How can a small protein satisfy a site where greasy side chains, charged groups and backbone hydrogen-bonding partners lie close together? That is the chemical problem posed by this target, a 2'-5' RNA ligase family protein from Mesorhizobium, of which the sequence may cover only one domain.

Target sequence: MGLRGILFQAERLHISLVGLGDHDGLPGGLVEIACRIGTMIEAKPFDVSFDWLSAFGGGALVLRGSDGAPSLQAFWRNLAAVIADSPLKPFVTNSIEPHVTLLRDEVRVPRVRERIVEPIGWTVRDFVLIHSLIRQGLYKELGRWQLNGHDDSLAAM

Starting minibinder, 65 residues: MPVYLDEDDYERAQGRSGDRLSFRIPGGNPSRLKKQAQAIVDFFANDEVTDERFDALLEELKKLR

The predicted pose of the binder on its target:
């Protein structure tokens, strides 16, 4: 049994959108601006579908979309534009590679070939701001925003 | 030969200890994504990783609902 001493936490599976840096303690102003940006995003829920098992650097085994994840790309462009109009502009990259990281193994992941797999898809209905306390191995959710696709339903308000 | 199941474990092994901030989309279909992720993680943790064995695992995962 090749057991690890650390439990796999499936709840930590995610799609990275925009990194806002590594810090020695989070600056309060940075968090405040990031939360304000979260409230400014207007988008409808959208679907994703991941069917492409591939490898990224650092031994990352990832799930990608062979279709390029066009709705997620559009959402990212929306978010990136709002960030670019803010003091957080320096964190915006030119592009993203939409993916879910499953594990890292610097020796064995580069040796397995990429492949098309049975698609895993869902509807994205919210996005989050996460504080990862790397030393402690903890994630803290600092904000969560719903995608407003239900303008004709007052109960969703 | 370390397998990292958590990104923070990987970052700590690289000597990092800071506070990372990011916008993310949480995994949405937790049953299927979690099951497939867990199966692949278990495979890397417990088995000899070859393309033949990985293909066999992935064929079994097609039955997941």
């Amino acid at each position: 049994m090749g057991l690890r001493g650390i439990l796999f936490q499936a709840e930590r599976l995610h799609i990275s959108l925009v990194g806002l840096g590594d810090h020695d303690g989070l600056p309060g102003g940075l968090v405040e601006i990031a939360c304000r940006i979260g409230t400014m995003i207007e988008a409808k829920p959208f679907d994703v579908s991941f069917d492409w098992l591939s490898a990224f650097g650092g031994g990352a085994l990832v799930l990608r979309g062979s279709d390029g994840a066009p709705s997620l790309q559009a959402f990212w462009r929306n978010l990136a534009a709002v960030i670019a109009d803010s003091p957080l502009k320096p964190f915006v990259t030119n592009s993203i590679e939409p993916h879910v990281t499953l594990l890292r193994d610097e020796v064995r992941v580069p040796r397995v070939r990429e492949r098309i797999v049975e698609p895993i898809g869902w509807t994205v209905r919210d996005f989050v701001l996460i504080h990862s306390l790397i030393r402690q191995g903890l994630y803290k959710e600092l904000g969560r925003w719903q995608l407003n696709g239900h303008d004709d339903s007052l109960a969703a308000m | 030969m370390p397998v990292y199941l958590d990104e923070d474990d990987y970052e700590r092994a690289q000597g990092r200890s800071g506070d990372r901030l990011s916008f993310r989309i949480p995994g949405g279909n937790p049953s299927r994504l979690k099951k497939q992720a867990q199966a692949i993680v278990d495979f890397f943790a417990n088995d000899e990783v070859t393309d033949e064995r990985f293909d066999a695992l992935l064929e079994e995962l097609k039955k997941l609902r």

The structures and effects described here are all computed predictions about the interface, not measurements. Each trial changes the best design so far and is compared with it. Changes always refer to the binder, which has three helices and a strand.

Problem: What follows from Y4F+L5Q+R12Y, in the binder's opening loop and first helix?

Solution: The set is predicted to be neutral, so the starting design stays. Gln5 keeps the old leucine's contact with target Phe8 and adds a backbone hydrogen bond to it. However, Phe4 stops packing against target Arg104, and Tyr12 loses arginine's hydrogen bond to the backbone of target Ile134. These effects may cancel.

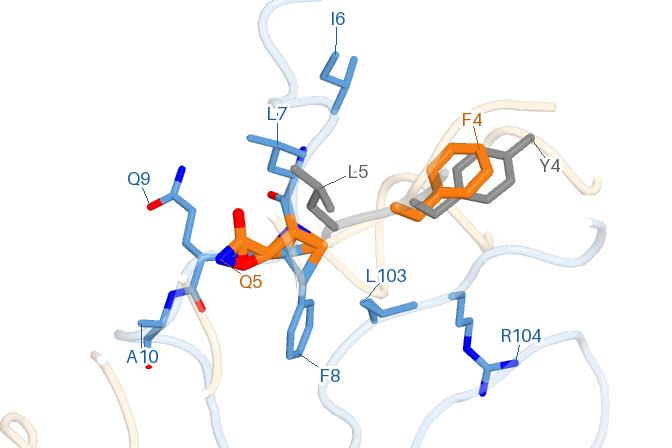
L5Q and Y4F near target Phe8 and Arg104, with old side chains gray, new ones orange and target residues blue. The close-ups each come from a single predicted structure, whose polar contacts are dashed; a bond that most other predictions lack is treated as absent in the text.

Problem: How does the binder fare with D19W+R20H+D51Y, in its strand and third helix?

Solution: There is a large predicted loss, and the changes are dropped. Trp19 lacks aspartate's hydrogen bonds to target Gly25 and His131. His20 replaces a salt bridge to target Asp22 with a hydrogen bond, and Tyr51 gives up a salt bridge to target Arg115. Aromatic rings may fit these polar surroundings poorly, though no single change can be blamed.

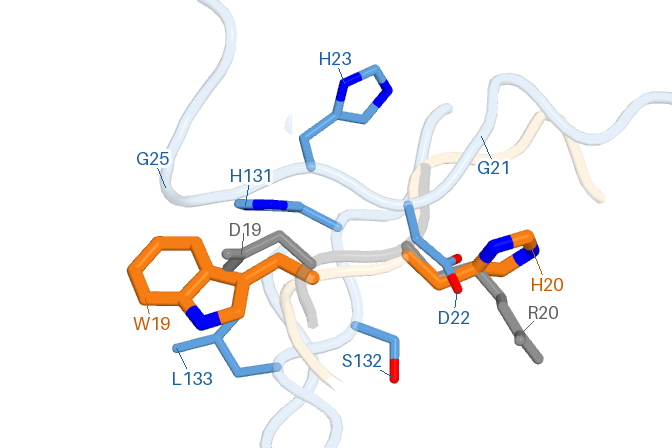
D19W and R20H beside target Asp22, Gly25 and His131.

Problem: What does Y10D+N46D do, placing aspartates in the first and second helices?

Solution: By the model, this design is far less likely to bind, and it is set aside. Tyr10 lies against target Arg104 and hydrogen-bonds to target Glu106, whereas the short aspartate does neither. The binder shifts, and its Tyr4 also loses hold of target Arg104. Since Asn46 only grazes the target, position 10 is the likelier cause.

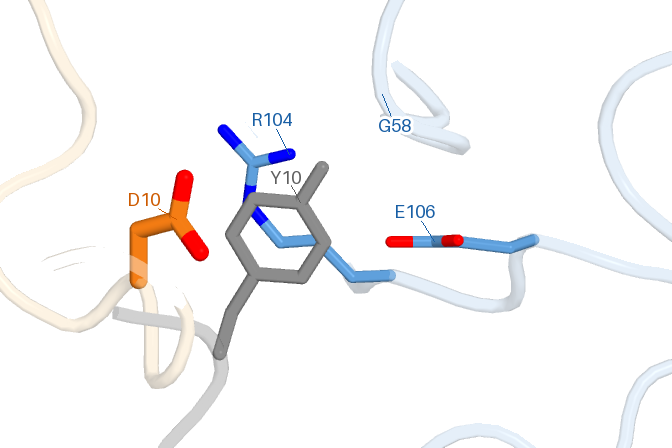
Y10D with target Gly58, Arg104 and Glu106.

Problem: What is the effect of N29F+Q36F, in the loop after the strand and in the second helix?

Solution: The pair is predicted to strengthen binding and is carried forward. Asn29 has no lasting partner, but Phe29 nestles among target Leu13, His14, Ile15, Val100 and Trp122. Phe36 keeps glutamine's contact with target Ile120 and also reaches the target's Leu53, Leu63 and Val117. Covering these largely nonpolar patches plausibly explains the gain, although each ring's share is unknown.

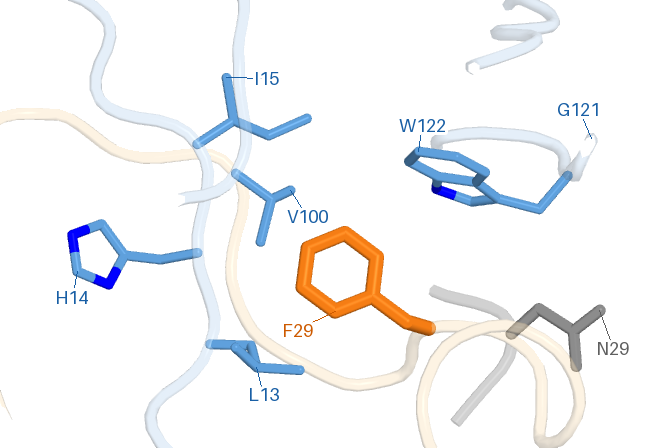
N29F among target Leu13, Ile15, Val100 and Trp122.

Problem: Where does P26T+F29L+F54L leave the design?

Solution: Predicted binding is about the same, and nothing is adopted. Leu29 retains target Leu13 and Trp122 from the ring's wider patch, while Leu54, in the third helix, lets go of target Leu53 and Val112. Thr26 packs less widely than proline but hydrogen-bonds to target Arg144, which may compensate.

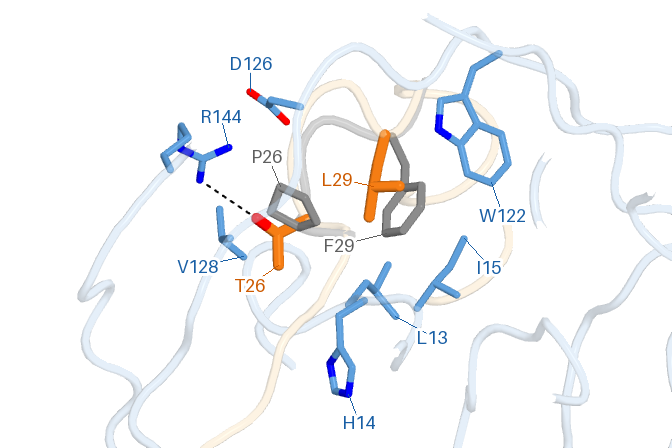
F29L and P26T near target Leu13, Trp122, Val128 and Arg144.

Problem: What comes of P2A+E11D, in the opening loop and first helix?

Solution: The model finds neither gain nor loss, so the best design so far stands. Position 2 only brushes the target as either proline or alanine. The shorter Asp11 draws back from target Ile134, suggesting that glutamate's packing there contributes little.

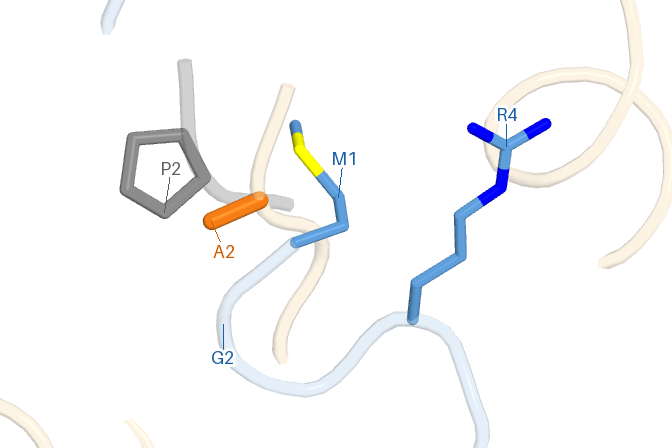
P2A beside target Met1, Gly2 and Arg4.

Problem: How does M1N+P2L, at the binder's amino terminus, turn out?

Solution: It is predicted to be neutral and is not kept. Asn1 gives up methionine's packing against target Val107, and Leu2, like proline, merely skims target Arg104 and Asp105. This tip seems too loosely engaged for its chemistry to matter much.

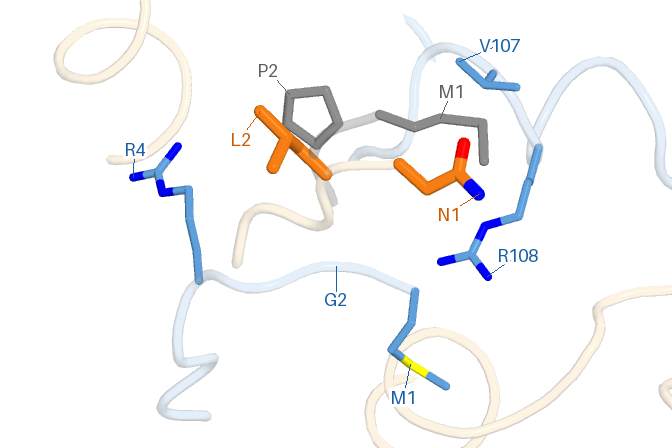
M1N and P2L near target Gly2, Val107 and Arg108.

Problem: What happens with E7Q+F23Y, in the first helix and the strand?

Solution: The variant is about as likely to bind, by the model, and is passed over. Gln7 replaces a salt bridge to target Arg104 with a hydrogen bond, so an uncharged polar partner appears acceptable. Tyr23 fills much the same hydrophobic pocket as phenylalanine, losing target Ile37 but hydrogen-bonding to the backbone of target Ala34, which may offset the cost of burying a hydroxyl.

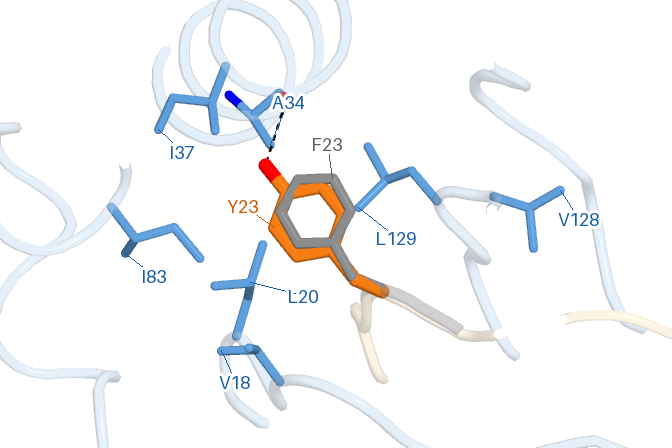
F23Y among target Leu20, Ala34, Ile37 and Ile83.

Problem: What results from Y4F+D9E+R12Y, again in the opening loop and first helix?

Solution: No clear difference is predicted, and the design stays as it is. Phe4 keeps its backbone hydrogen bond with target Arg104 without tyrosine's packing. Tyr12 leaves target Ile134 but still rests on target Arg135, and Glu9 only just reaches target Ile6. The lost contacts appear dispensable here.

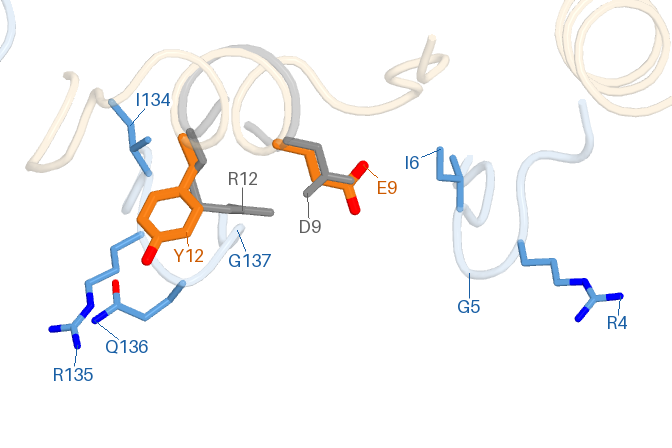
R12Y and D9E with target Ile6, Ile134 and Arg135.

Problem: How does V3Y+F23I+V41N, spanning the opening loop, strand and second helix, compare?

Solution: The predicted effect is neutral, so none of it is retained. Ile23 touches less of the pocket than phenylalanine but preserves the backbone hydrogen bonds to target Leu17 and Val18. Asn41 stays against target Phe8 and adds a hydrogen bond to the backbone of target Leu102, perhaps making up the difference. Tyr3, like valine, leans on target Asp105.

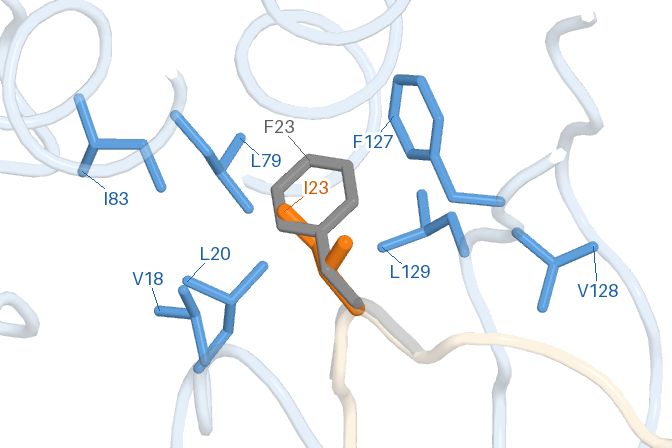
F23I among target Val18, Leu20, Leu79 and Phe127.

Problem: What does L5T+D51Q+F54L do to the opening loop and third helix?

Solution: It brings a predicted gain and becomes the best design so far. Where Leu5 has only glancing contacts, Thr5 packs against target Ile6 and Phe8 and hydrogen-bonds to the backbone of target Leu7. Gln51 stays against target Arg113 and Arg115 without aspartate's salt bridges, and Leu54 keeps only target Val112 from the ring's partners. Better anchoring of the loop is a reasonable explanation, but Thr5 is not tested alone.

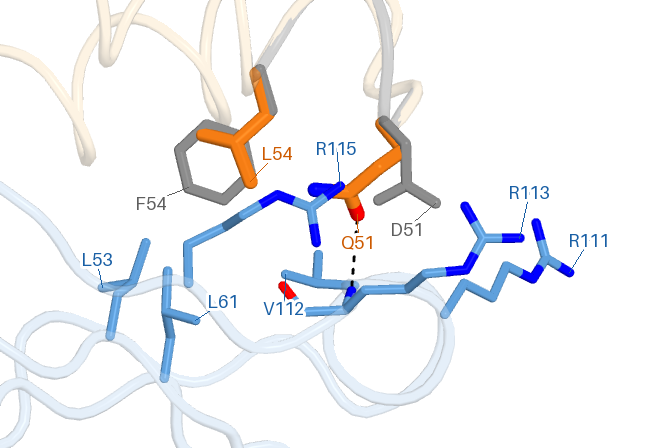
D51Q and F54L near target Leu53, Val112, Arg113 and Arg115.

Problem: What follows when E7K+V49E alters charges in the first helix and a later loop?

Solution: The pair is predicted to be strongly deleterious and is discarded. Lys7 puts a positive charge beside target Arg104, where glutamate forms a salt bridge, and the binder's Met1 and Val3 lose contacts too. Glu49 gains a salt bridge to target Arg108, without rescuing the design. Given that glutamine is tolerated at position 7, repulsion seems a better explanation than the missing bridge alone.

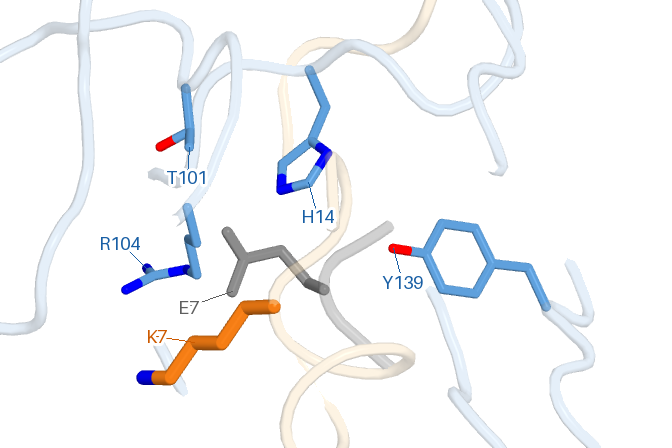
E7K with target His14, Arg104 and Tyr139.

Problem: How does the design respond to P2E+F29R+L33V?

Solution: Predicted binding holds level, and the changes are left behind. Arg29 abandons the ring's nonpolar patch for a salt bridge with target Asp126, though it also approaches the like-charged target Arg144. Val33 keeps target Ile120 and Trp122 but loses target Leu63, while Glu2 remains peripheral. Position 29 apparently has more than one workable arrangement.

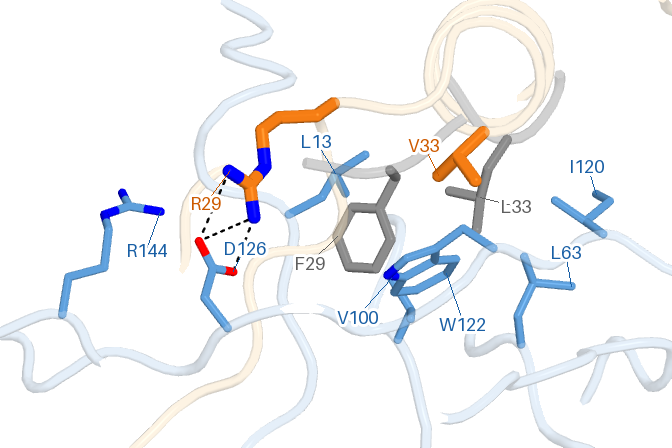
F29R and L33V near target Leu63, Trp122, Asp126 and Arg144.

Problem: What is the outcome of T5N+D42K, in the opening loop and second helix?

Solution: This is predicted to weaken binding, so it is not adopted. Asn5 hydrogen-bonds to the backbone of target Leu7 and Gln9 but loses threonine's packing against target Ile6, and the binder's Val3 loses contacts as well. Lys42 gives up aspartate's contact with target Leu3. Looser packing along the target's amino-terminal stretch, from either change, may be responsible.

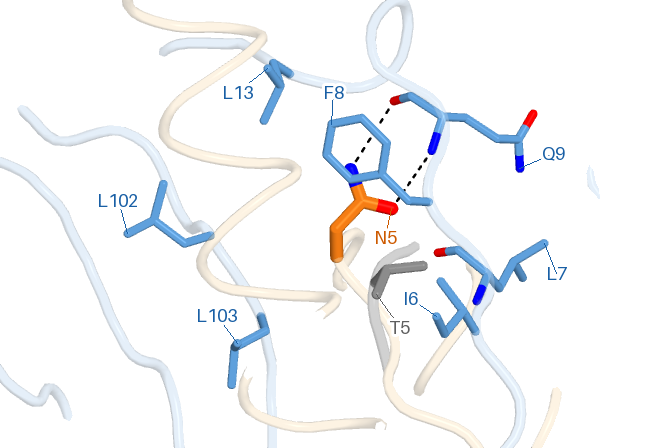
T5N beside target Ile6, Leu7, Phe8 and Gln9.

Problem: What happens when T5Q+R12Y+F29L brings together side chains seen in earlier trials?

Solution: The design is less likely to bind, by the model, and is dropped. Gln5 loses target Ile6 and moves its hydrogen bond from target Leu7 to target Gln9. Tyr12 loses the bond to the backbone of target Ile134, and Leu29 finds no stable contact. Each appears in an earlier neutral trial, but glutamine now replaces threonine instead of leucine, and Leu29 now lacks partners. Either difference could matter.

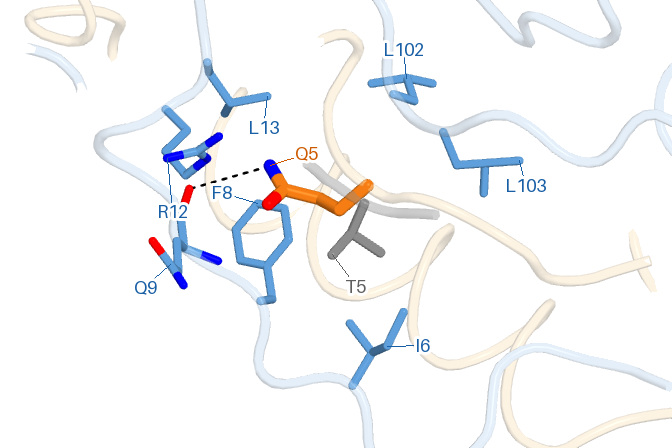
T5Q beside target Ile6, Phe8 and Gln9.

Problem: What does D47S+R65W do, in the loops flanking the third helix?

Solution: The pair is predicted to be neutral, leaving the best design so far in place. Ser47 turns a faint contact with target Arg108 into a backbone hydrogen bond. Trp65 loses arginine's packing against target Glu118 and hardly meets target Ile120, so its large ring probably buries little of the target.

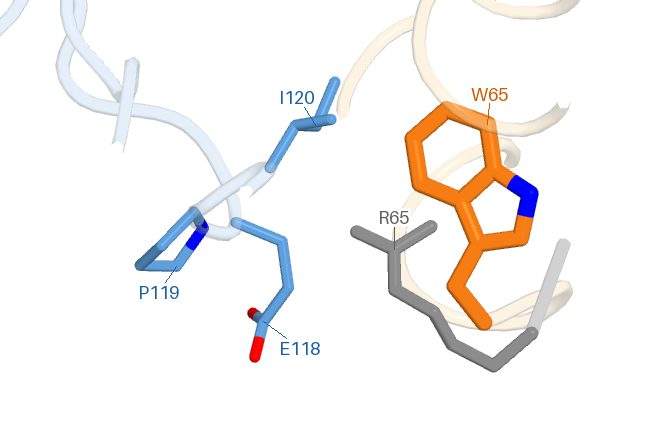
R65W near target Glu118, Pro119 and Ile120.

Problem: How does S17N+F23P+A45E fare, with a proline placed in the strand?

Solution: Little difference is predicted, and the set is not kept. Pro23, which has no backbone NH, loses the hydrogen bond to target Val18 and much of phenylalanine's pocket. Asn17 rests on target Arg135 as serine does, and Glu45 eases away from target Ile6. The contacts do not explain why these losses are tolerated.

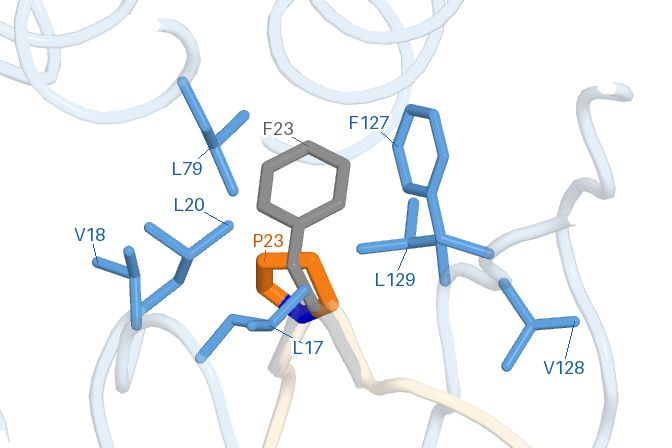
F23P among target Leu17, Val18, Leu20 and Leu79.

Problem: What comes of D19N+L21I, both in the strand?

Solution: By the model, binding is about equally likely, and neither change is taken up. Asn19 preserves aspartate's hydrogen bond to target His131, suggesting that a small polar group serves without a charge. Ile21 keeps leucine's backbone pairing and its packing against target Leu20, Leu30 and Leu129.

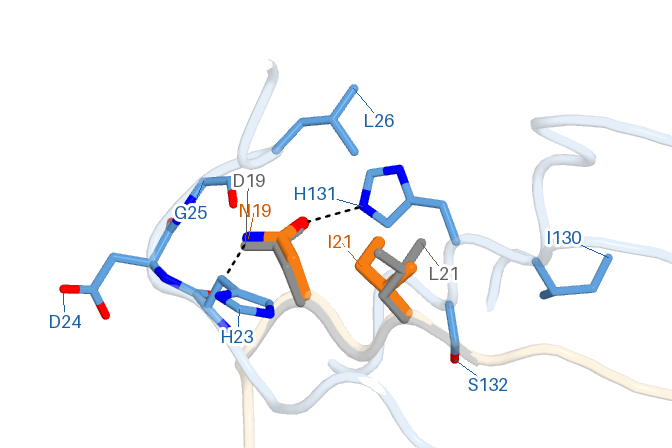
L21I and D19N near target His23, Gly25, Leu26 and His131.

The best design overall carries L5T+N29F+Q36F+D51Q+F54L. It shows a large predicted gain over the start, and its interface is modelled with confidence.

Final sequence: MPVYTDEDDYERAQGRSGDRLSFRIPGGFPSRLKKFAQAIVDFFANDEVTQERLDALLEELKKLR

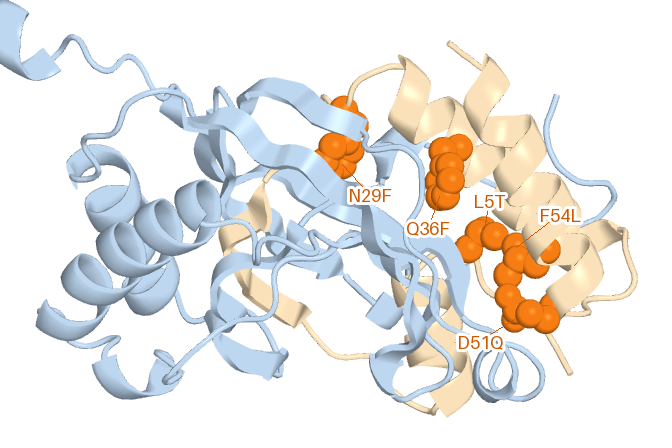
The final complex, with the target pale blue, the binder pale orange and side chains that differ from the start as orange spheres.

For this target, the predictions favor a binder whose residues 19 to 25 pair with the target's backbone, with a small polar side chain at 19 and nonpolar ones at 21 and 25. Position 23 accepts several shapes. They also favor covering the nonpolar surface around target Leu53, Ile120 and Trp122. The binder's Phe29 and Phe36 do this together, though position 29 can vary in some combinations.

Elsewhere in the binder, the predictions favor threonine at 5, which combines packing with a hydrogen bond, tyrosine at 10, and an acidic or uncharged polar residue at 7, facing target Arg104. Glutamine at 51 and leucine at 54 suffice in the third helix. The features to avoid, each inferred from combined changes, are a positive charge at 7, aspartate at 10, an amide in place of Thr5, and aromatic rings introduced together at 19, 20 and 51.